The binder covers a mostly helical surface of a helicase-associated domain-containing protein from a Planctomycetaceae bacterium, where aromatic side chains lie among polar and positively charged ones.

Target: MDNNLRFQWYVVALRQFASREGHCRVPALHVEVLEGMEVKLGSFVSYQRQRRRKLREDLNLAQNRGDLEAVRKLESTMRKFKEREEELEAIAGWAWGPLRPGPSSKAARNREIKQLYGNGTQVKALADRYELSRQRIHQIVGPGALTNA

Starting binder, a 67-residue minibinder: MTAKEYAQEFIRLYKAGDKEGMKEVAKKAAEAAKNDDDFEFEIQHEILVEEGPEAAEMFIDYMMDNQ

Here is the predicted structure of the unmutated complex.
């Protein structure tokens, strides 16, 4: 399969994931099923984020030390990937930010919170992890939330 | 060498703490992936599955040094 066609296949899988989940924070080991085929989507997005972060960090360091040859080389490499990065940026909910636990959509976030709570994670830990108040966590995992099952 | 074979060798060197070996494997992988972008991320995926995100991140970092 041509490399550009394979990239587009992953972009389609990412759009499917984002449409379903409301975000692009794909877990690193996630495998998405697209048209009956398994797509290693978590590895794909992780790779795109790592590459961009690494190149930007290296460029900043090279600029700070005045290494003009390294700057030129890094800028050339970054230009090579610019179109692919722009395609990812066009997907609703895409972010280049650091990987951390956070809300996907309110429904997906709340499902994740309920699952962790049911597995023994304490309310305080959930509040800290998701940057929500303990009161808000109680609303998510409380008796009223369980009746919506 | 296949993507799995590169990944296995990188993991072995990672566990041994052999930074120079890791850089050399990443260099050879970068040369092998010159005309096959998928190959890079397939190696990364195998490292992620078998060892974890720290080793996979180091692999990508060393790969990028050879761009």
């Amino acid at each position: 399969m041509d490399n550009n066609l394979r990239f587009q296949w992953y972009v389609v899988a990412l759009r499917q994931f984002a449409s379903r989940e409301g975000h692009c924070r794909v877990p690193a080991l996630h495998v998405e099923v697209l048209e009956g085929m398994e797509v290693k989507l978590g590895s794909f997005v992780s790779y795109q984020r790592q590459r961009r972060r690494k190149l930007r960090e290296d460029l900043n360091l090279a600029q700070n030390r005045g290494d003009l040859e390294a700057v030129r080389k890094l800028e050339s490499t970054m230009r090579k990937f610019k179109e692919r990065e722009e395609e990812l940026e066009a997907i609703a909910g895409w972010a280049w930010g650091p990987l951390r636990p956070g809300p996907s959509s309110k429904a997906a976030r709340n499902r994740e919170i309920k699952q962790l709570y049911g597995n023994g994670t304490q309310v305080k830990a959930l509040a800290d992890r998701y940057e929500l108040s303990r009161q808000r966590i109680h609303q998510i995992v409380g008796p009223g939330a369980l009746t919506n099952a | 060498m296949t993507a799995k074979e590169y990944a296995q060798e990188f993991i072995r060197l990672y566990k041994a703490g052999d930074k120079e070996g890791m850089k050399e494997v990443a260099k050879k992988a970068a040369e092998a992936a010159k005309n096959d972008d998928d190959f890079e991320f397939e190696i990364q995926h195998e490292i992620l599955v078998e060892e974890g995100p720290e080793a996979a991140e180091m692999f990508i970092d060393y790969m990028m040094d050879n761009q």

All structures and outcomes here are computed, and none has been confirmed by experiment. Changes always refer to binder residues, and each mutant is compared with the baseline, the best design so far.

## Mutant 1

Problem: In binder helix 3, Phe41 rests against target Tyr10, Phe44 and Tyr47, while Val49 grazes target Leu29. Is Phe41Tyr + Val49Lys predicted to make a better binder?

Solution: Yes, a far better one, and it becomes the baseline. Tyr41 keeps the aromatic packing and adds a hydrogen bond to target Gln48, while Lys49 stays peripheral. The new hydroxyl plausibly helps, though neither change is tested alone.

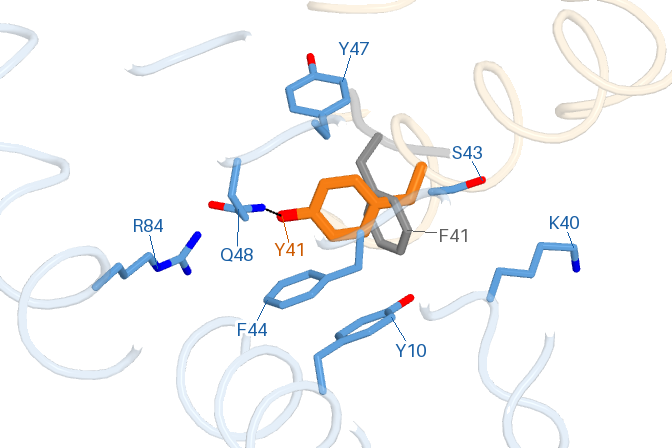
Phe41Tyr near target Tyr10, Phe44, Tyr47 and Gln48, with the old side chain gray, the new one orange and the target's residues blue. These views use one predicted model apiece and draw its polar contacts as dashes; some don't hold up in repeat predictions, and the text doesn't count them.

## Mutant 2

Problem: Glu42, in helix 3, forms a salt bridge with target Lys40. Is Glu42Gln expected to increase affinity?

Solution: No, little difference is expected, and the baseline stays. Gln42 has no lasting contact, suggesting the bridge is dispensable.

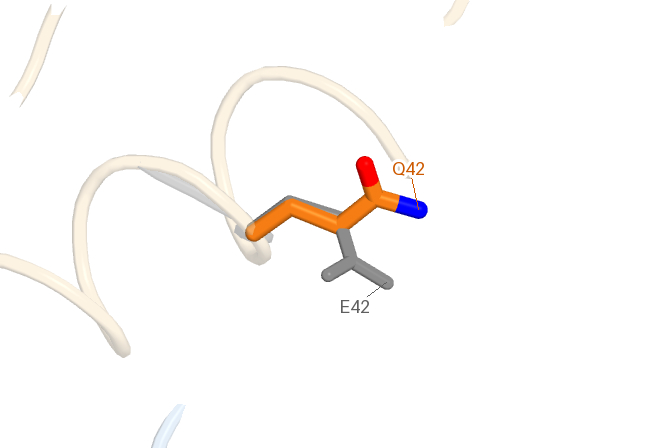
Glu42Gln with the old binder overlaid on the new pose and no target residue close enough to draw.

## Mutant 3

Problem: Lys49 brushes target Leu29, and terminal Gln67 brushes target Thr77, Lys80 and Phe81. Would Lys49Met + Gln67Ile be a predicted step backward?

Solution: Yes, modelled binding worsens greatly, and the pair is dropped. The mutant cannot be placed reliably on the target, a result those faint contacts do not explain.

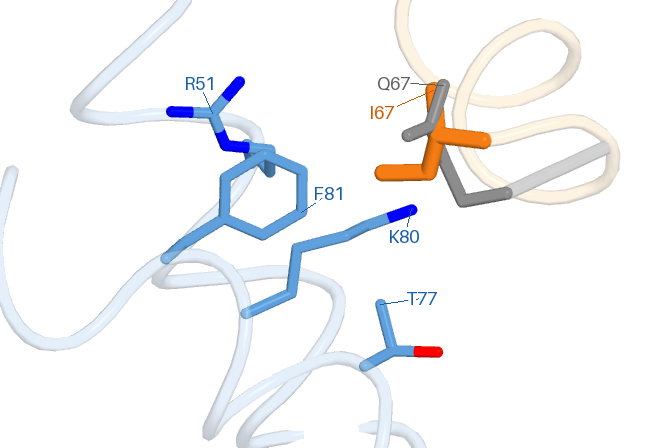
Gln67Ile overlaid on the earlier pose, near target Arg51, Thr77, Lys80 and Phe81.

## Mutant 4

Problem: Lys34, in helix 2, skims target Asn3. Asp65, in helix 4, pairs with target Lys54 but lies near the like-charged target Asp58. What happens to predicted binding with Lys34Arg + Asp65Arg?

Solution: It stays level, so neither change is kept. Arg34 makes a backbone hydrogen bond with target Asn3, and Arg65 has no stable partner. Losing both an attraction and a repulsion may even out.

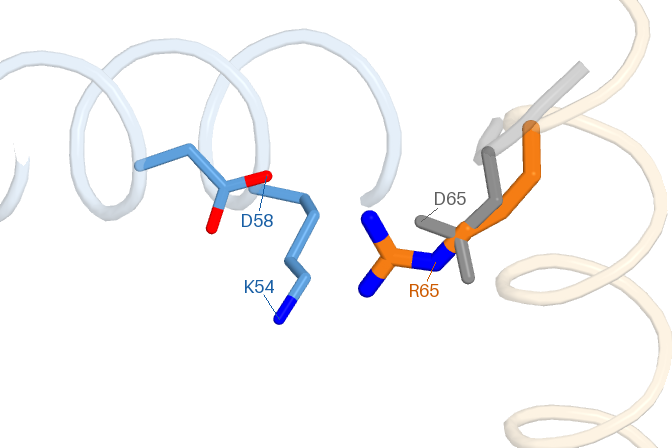
Asp65Arg beside target Lys54 and Asp58.

## Mutant 5

Problem: Asp37, in helix 3, has a backbone hydrogen bond with target Asn3 and a salt bridge with target Arg84. True or false: Asp37Glu strengthens predicted binding.

Solution: True, and this is the new baseline. Glu37 keeps both interactions, so the contacts offer no clear explanation; its extra length may span the gap more comfortably.

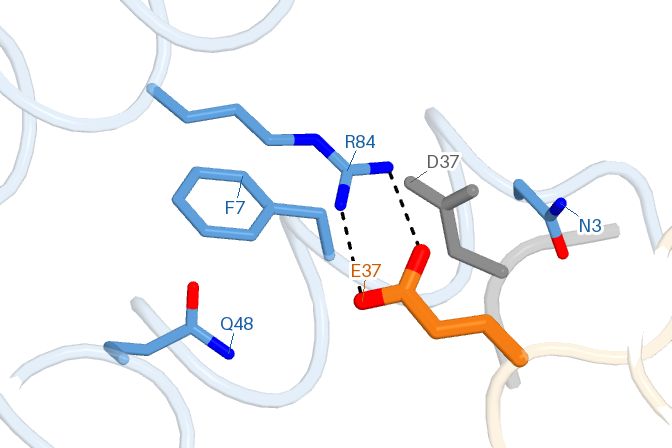
Asp37Glu among target Asn3, Phe7, Gln48 and Arg84.

## Mutant 6

Problem: In helix 4, Met64 lies against target Tyr47, Arg51 and Lys54, and Asp65 pairs with that lysine. Is Met64Trp + Asp65Trp predicted to make a better binder?

Solution: No, a far poorer one, and it is discarded. The binder shifts, Trp64 misses target Tyr47, Trp65 finds no partner, and hydrogen bonds to target Gln50 disappear. The adjacent bulky rings probably fit badly.

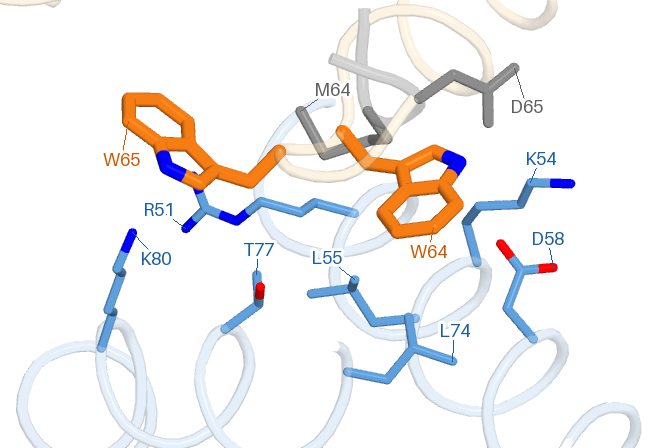
Met64Trp + Asp65Trp near target Arg51, Lys54, Leu55 and Asp58.

## Mutant 7

Problem: Leu48, in helix 3, contacts target Ala28 and Leu29; Ile60, in helix 4, contacts target Tyr47 and Gln50. Is Leu48Ala + Ile60Thr expected to increase affinity?

Solution: No, it is expected to stay about the same, and the baseline stands. Ala48 hardly reaches the target, while Thr60, branched like isoleucine, preserves the packing. New contacts from binder Met64 and Gln67 may compensate.

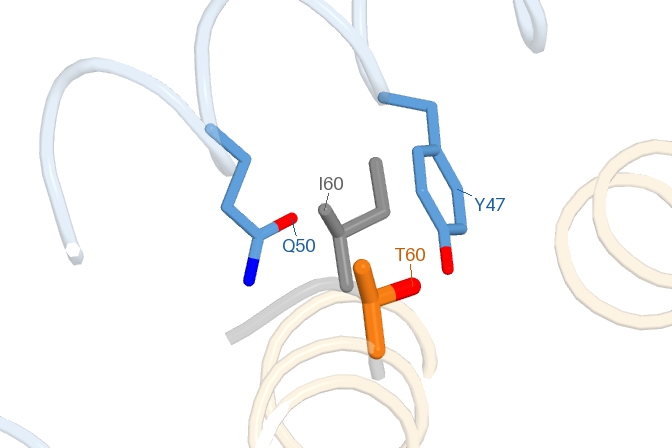
Ile60Thr against target Tyr47 and Gln50.

## Mutant 8

Problem: Asp36, in the loop before helix 3, forms a salt bridge with target Arg6. Would Asp36Glu be a predicted step backward?

Solution: Yes, modelled binding worsens, so Asp36 stays. Glu36 only grazes target Asn3 and Arg6. The charge is the same, so the longer chain likely spoils the geometry.

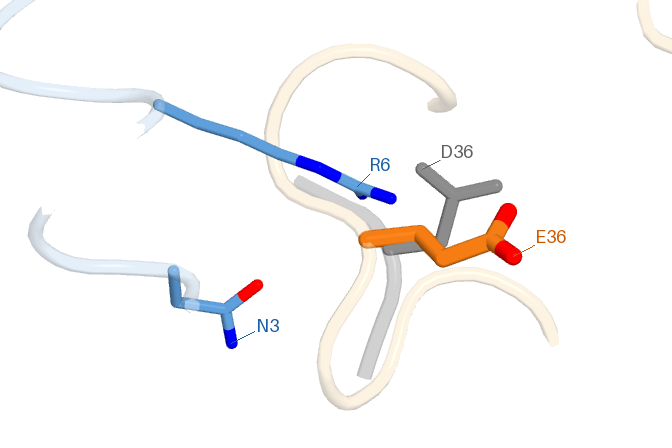
Asp36Glu near target Asn3 and Arg6.

## Mutant 9

Problem: Lys34 lightly touches target Asn3, and Ile60 sits against target Tyr47 and Gln50. What happens to predicted binding with Lys34Asn + Ile60Gln?

Solution: It deteriorates, and the pair is set aside. Asn34 loses touch with the target. Gln60 gains a hydrogen bond to target Ser46 but leaves Tyr47, possibly a poor trade, though either change could be responsible.

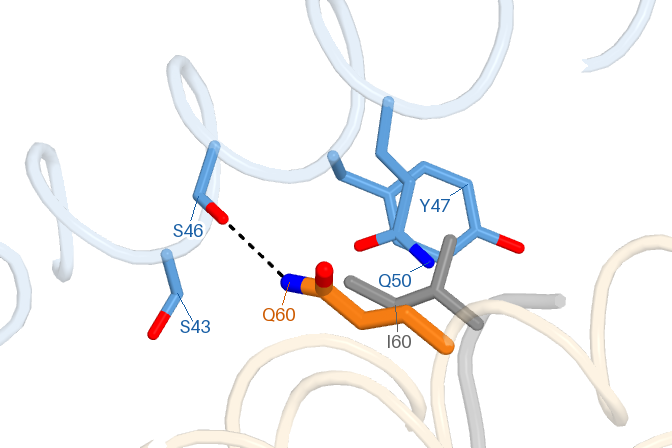
Ile60Gln near target Ser43, Ser46, Tyr47 and Gln50.

## Mutant 10

Problem: Asp36 pairs with target Arg6, and Ile60 covers target Tyr47 and Gln50. True or false: Asp36Tyr + Ile60Glu strengthens predicted binding.

Solution: False; it gets much weaker, and the baseline holds. No dependable arrangement of the complex emerges. A large ring in the loop or a charge at a packing site could each be disruptive.

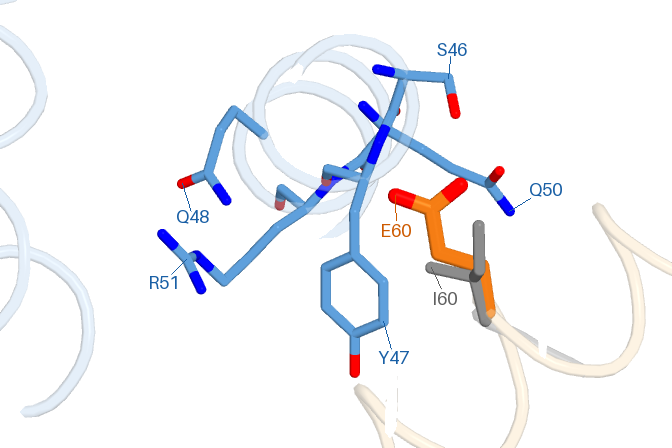
Ile60Glu overlaid on the earlier pose, near target Ser46, Tyr47 and Gln50.

## Mutant 11

Problem: Lys19, in helix 2, has no regular target contact. Tyr41 nestles against target Tyr10, Ser43, Phe44 and Tyr47 and hydrogen-bonds to Gln48. Is Lys19Arg + Tyr41Lys predicted to make a better binder?

Solution: No, a far poorer one, so both changes are dropped. The binder moves, and Lys41 retains only target Tyr47. Arg19 still makes no contact, so losing the ring from the aromatic cluster is the likelier cause.

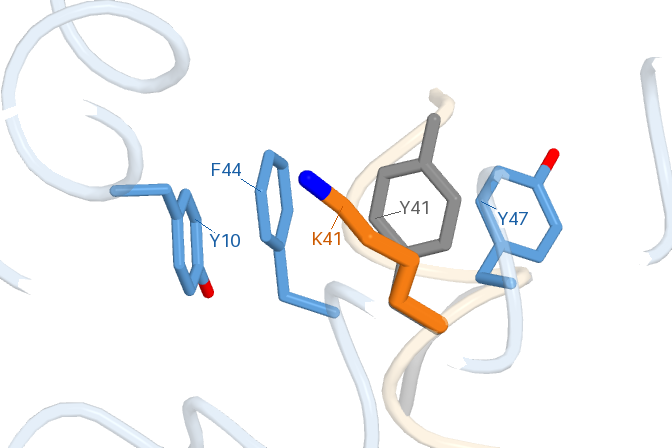
Tyr41Lys with the old binder overlaid on the new pose, near target Tyr10, Phe44 and Tyr47.

## Mutant 12

Problem: Glu51, in helix 3, has no consistent target partner. Is Glu51Lys expected to increase affinity?

Solution: No real difference is expected, and Glu51 stays. Lys51 also lacks a partner, which probably makes the charge reversal unimportant.

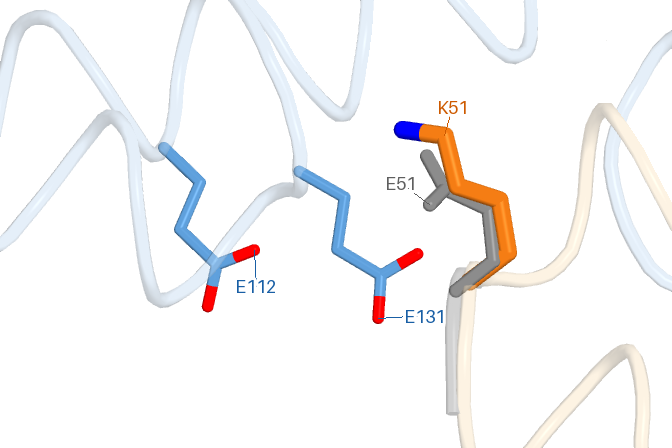
Glu51Lys with target Glu112 and Glu131.

## Mutant 13

Problem: Loop residue Asp36 is salt-bridged to target Arg6. Would Asp36Asn be a predicted step backward?

Solution: No, a step forward, and it becomes the baseline. Asn36 hydrogen-bonds to target Arg6 and packs against it. Asparagine keeps aspartate's length and shape, which seem to matter more here than charge.

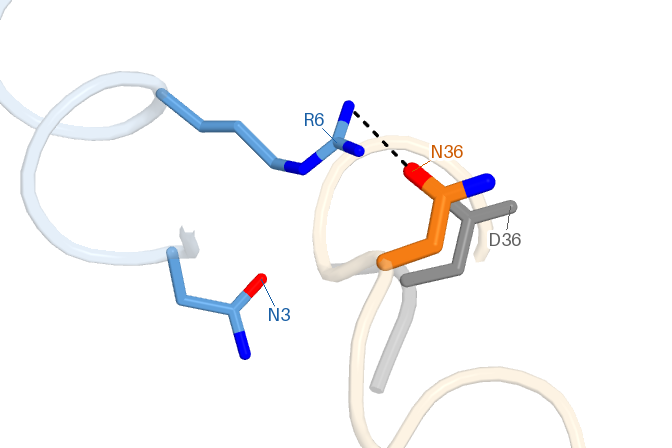
Asp36Asn beside target Asn3 and Arg6.

## Mutant 14

Problem: Gln44, in helix 3, contacts target Ser43 and Tyr47 and hydrogen-bonds to Ser46. Glu57, in helix 4, meets target Gln50 through packing and a backbone hydrogen bond. What happens to predicted binding with Gln44Val + Glu57Arg?

Solution: It improves, and both changes join the baseline. The new residues keep the packing without those hydrogen bonds, and binder Tyr41 gains a backbone hydrogen bond with target Ser43. Compact valine may allow a closer fit, but the two effects cannot be separated.

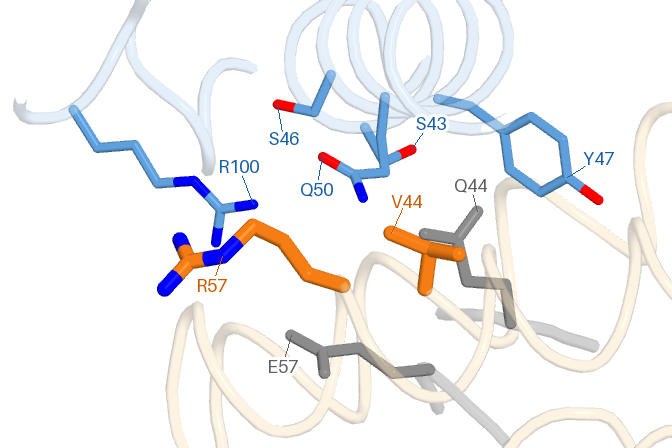
Gln44Val + Glu57Arg near target Ser43, Ser46, Tyr47, Gln50 and Arg100.

## Mutant 15

Problem: Asn36 hydrogen-bonds to target Arg6 from the loop. True or false: Asn36Thr strengthens predicted binding.

Solution: False; it gets weaker, so Asn36 remains. Thr36 makes no lasting contact, and binder Glu40 loses its hydrogen bond to target Tyr47. Threonine's hydroxyl probably cannot reach where the amide does.

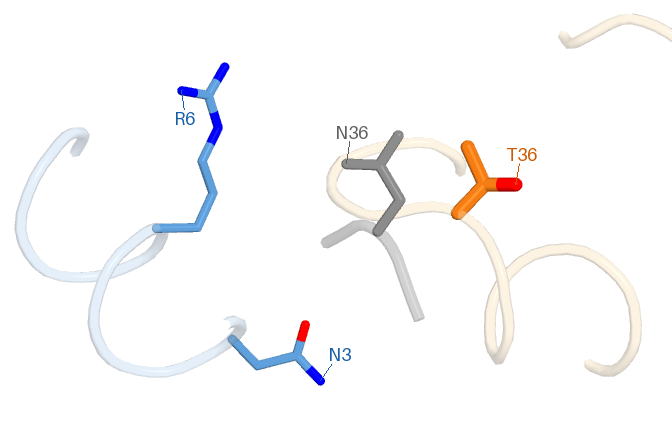
Asn36Thr near target Asn3 and Arg6.

## Mutant 16

Problem: Asn36 contacts target Arg6, and Asp65 pairs with target Lys54, close to Asp58. Is Asn36Met + Asp65Ser predicted to make a better binder?

Solution: No, a far poorer one, and it is not kept. Neither new residue holds a target contact. Position 36 is the stronger suspect, since mutant 4 tolerates losing the Asp65 bridge, but both may contribute.

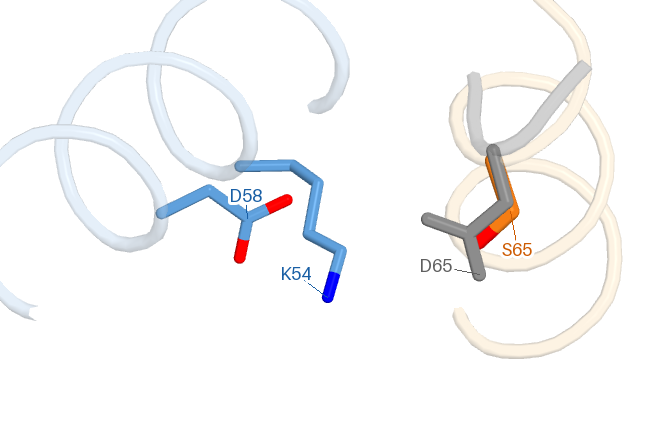
Asp65Ser beside target Lys54 and Asp58.

## The final design

Mutant 14 is the best overall, predicted to bind far better than the start, with a confidently modelled interface. It carries Asp36Asn + Asp37Glu + Phe41Tyr + Gln44Val + Val49Lys + Glu57Arg.

Final binder: MTAKEYAQEFIRLYKAGDKEGMKEVAKKAAEAAKNNEDFEYEIVHEILKEEGPEAARMFIDYMMDNQ

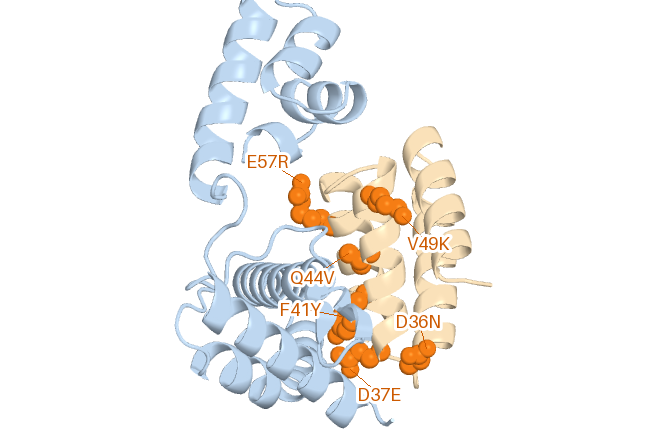
The final complex, with the target pale blue, the binder pale orange and side chains that differ from the start as orange spheres.

## What this target wants

The predictions favor an aromatic anchor at binder position 41, where tyrosine packs with target Tyr10, Phe44 and Tyr47 and reaches Gln48. They favor short, neutral asparagine at 36, facing target Arg6, and glutamate at 37, facing target Arg84. Binder Asp38 adds a salt bridge to target Arg6, though it is never varied.

Binder Val44, Ile60 and Met64 supply nonpolar packing around target Tyr47, with threonine apparently tolerated at 60. Valine at 44 and arginine at 57 are supported only as a pair, and charge at 42 and 51 seems to matter little.

The predictions argue against longer or branched side chains at 36. With less certainty, because the changes come in pairs, they also disfavor lysine at 41, long polar residues at 60, tryptophans at 64 and 65, and making 49 and 67 hydrophobic together.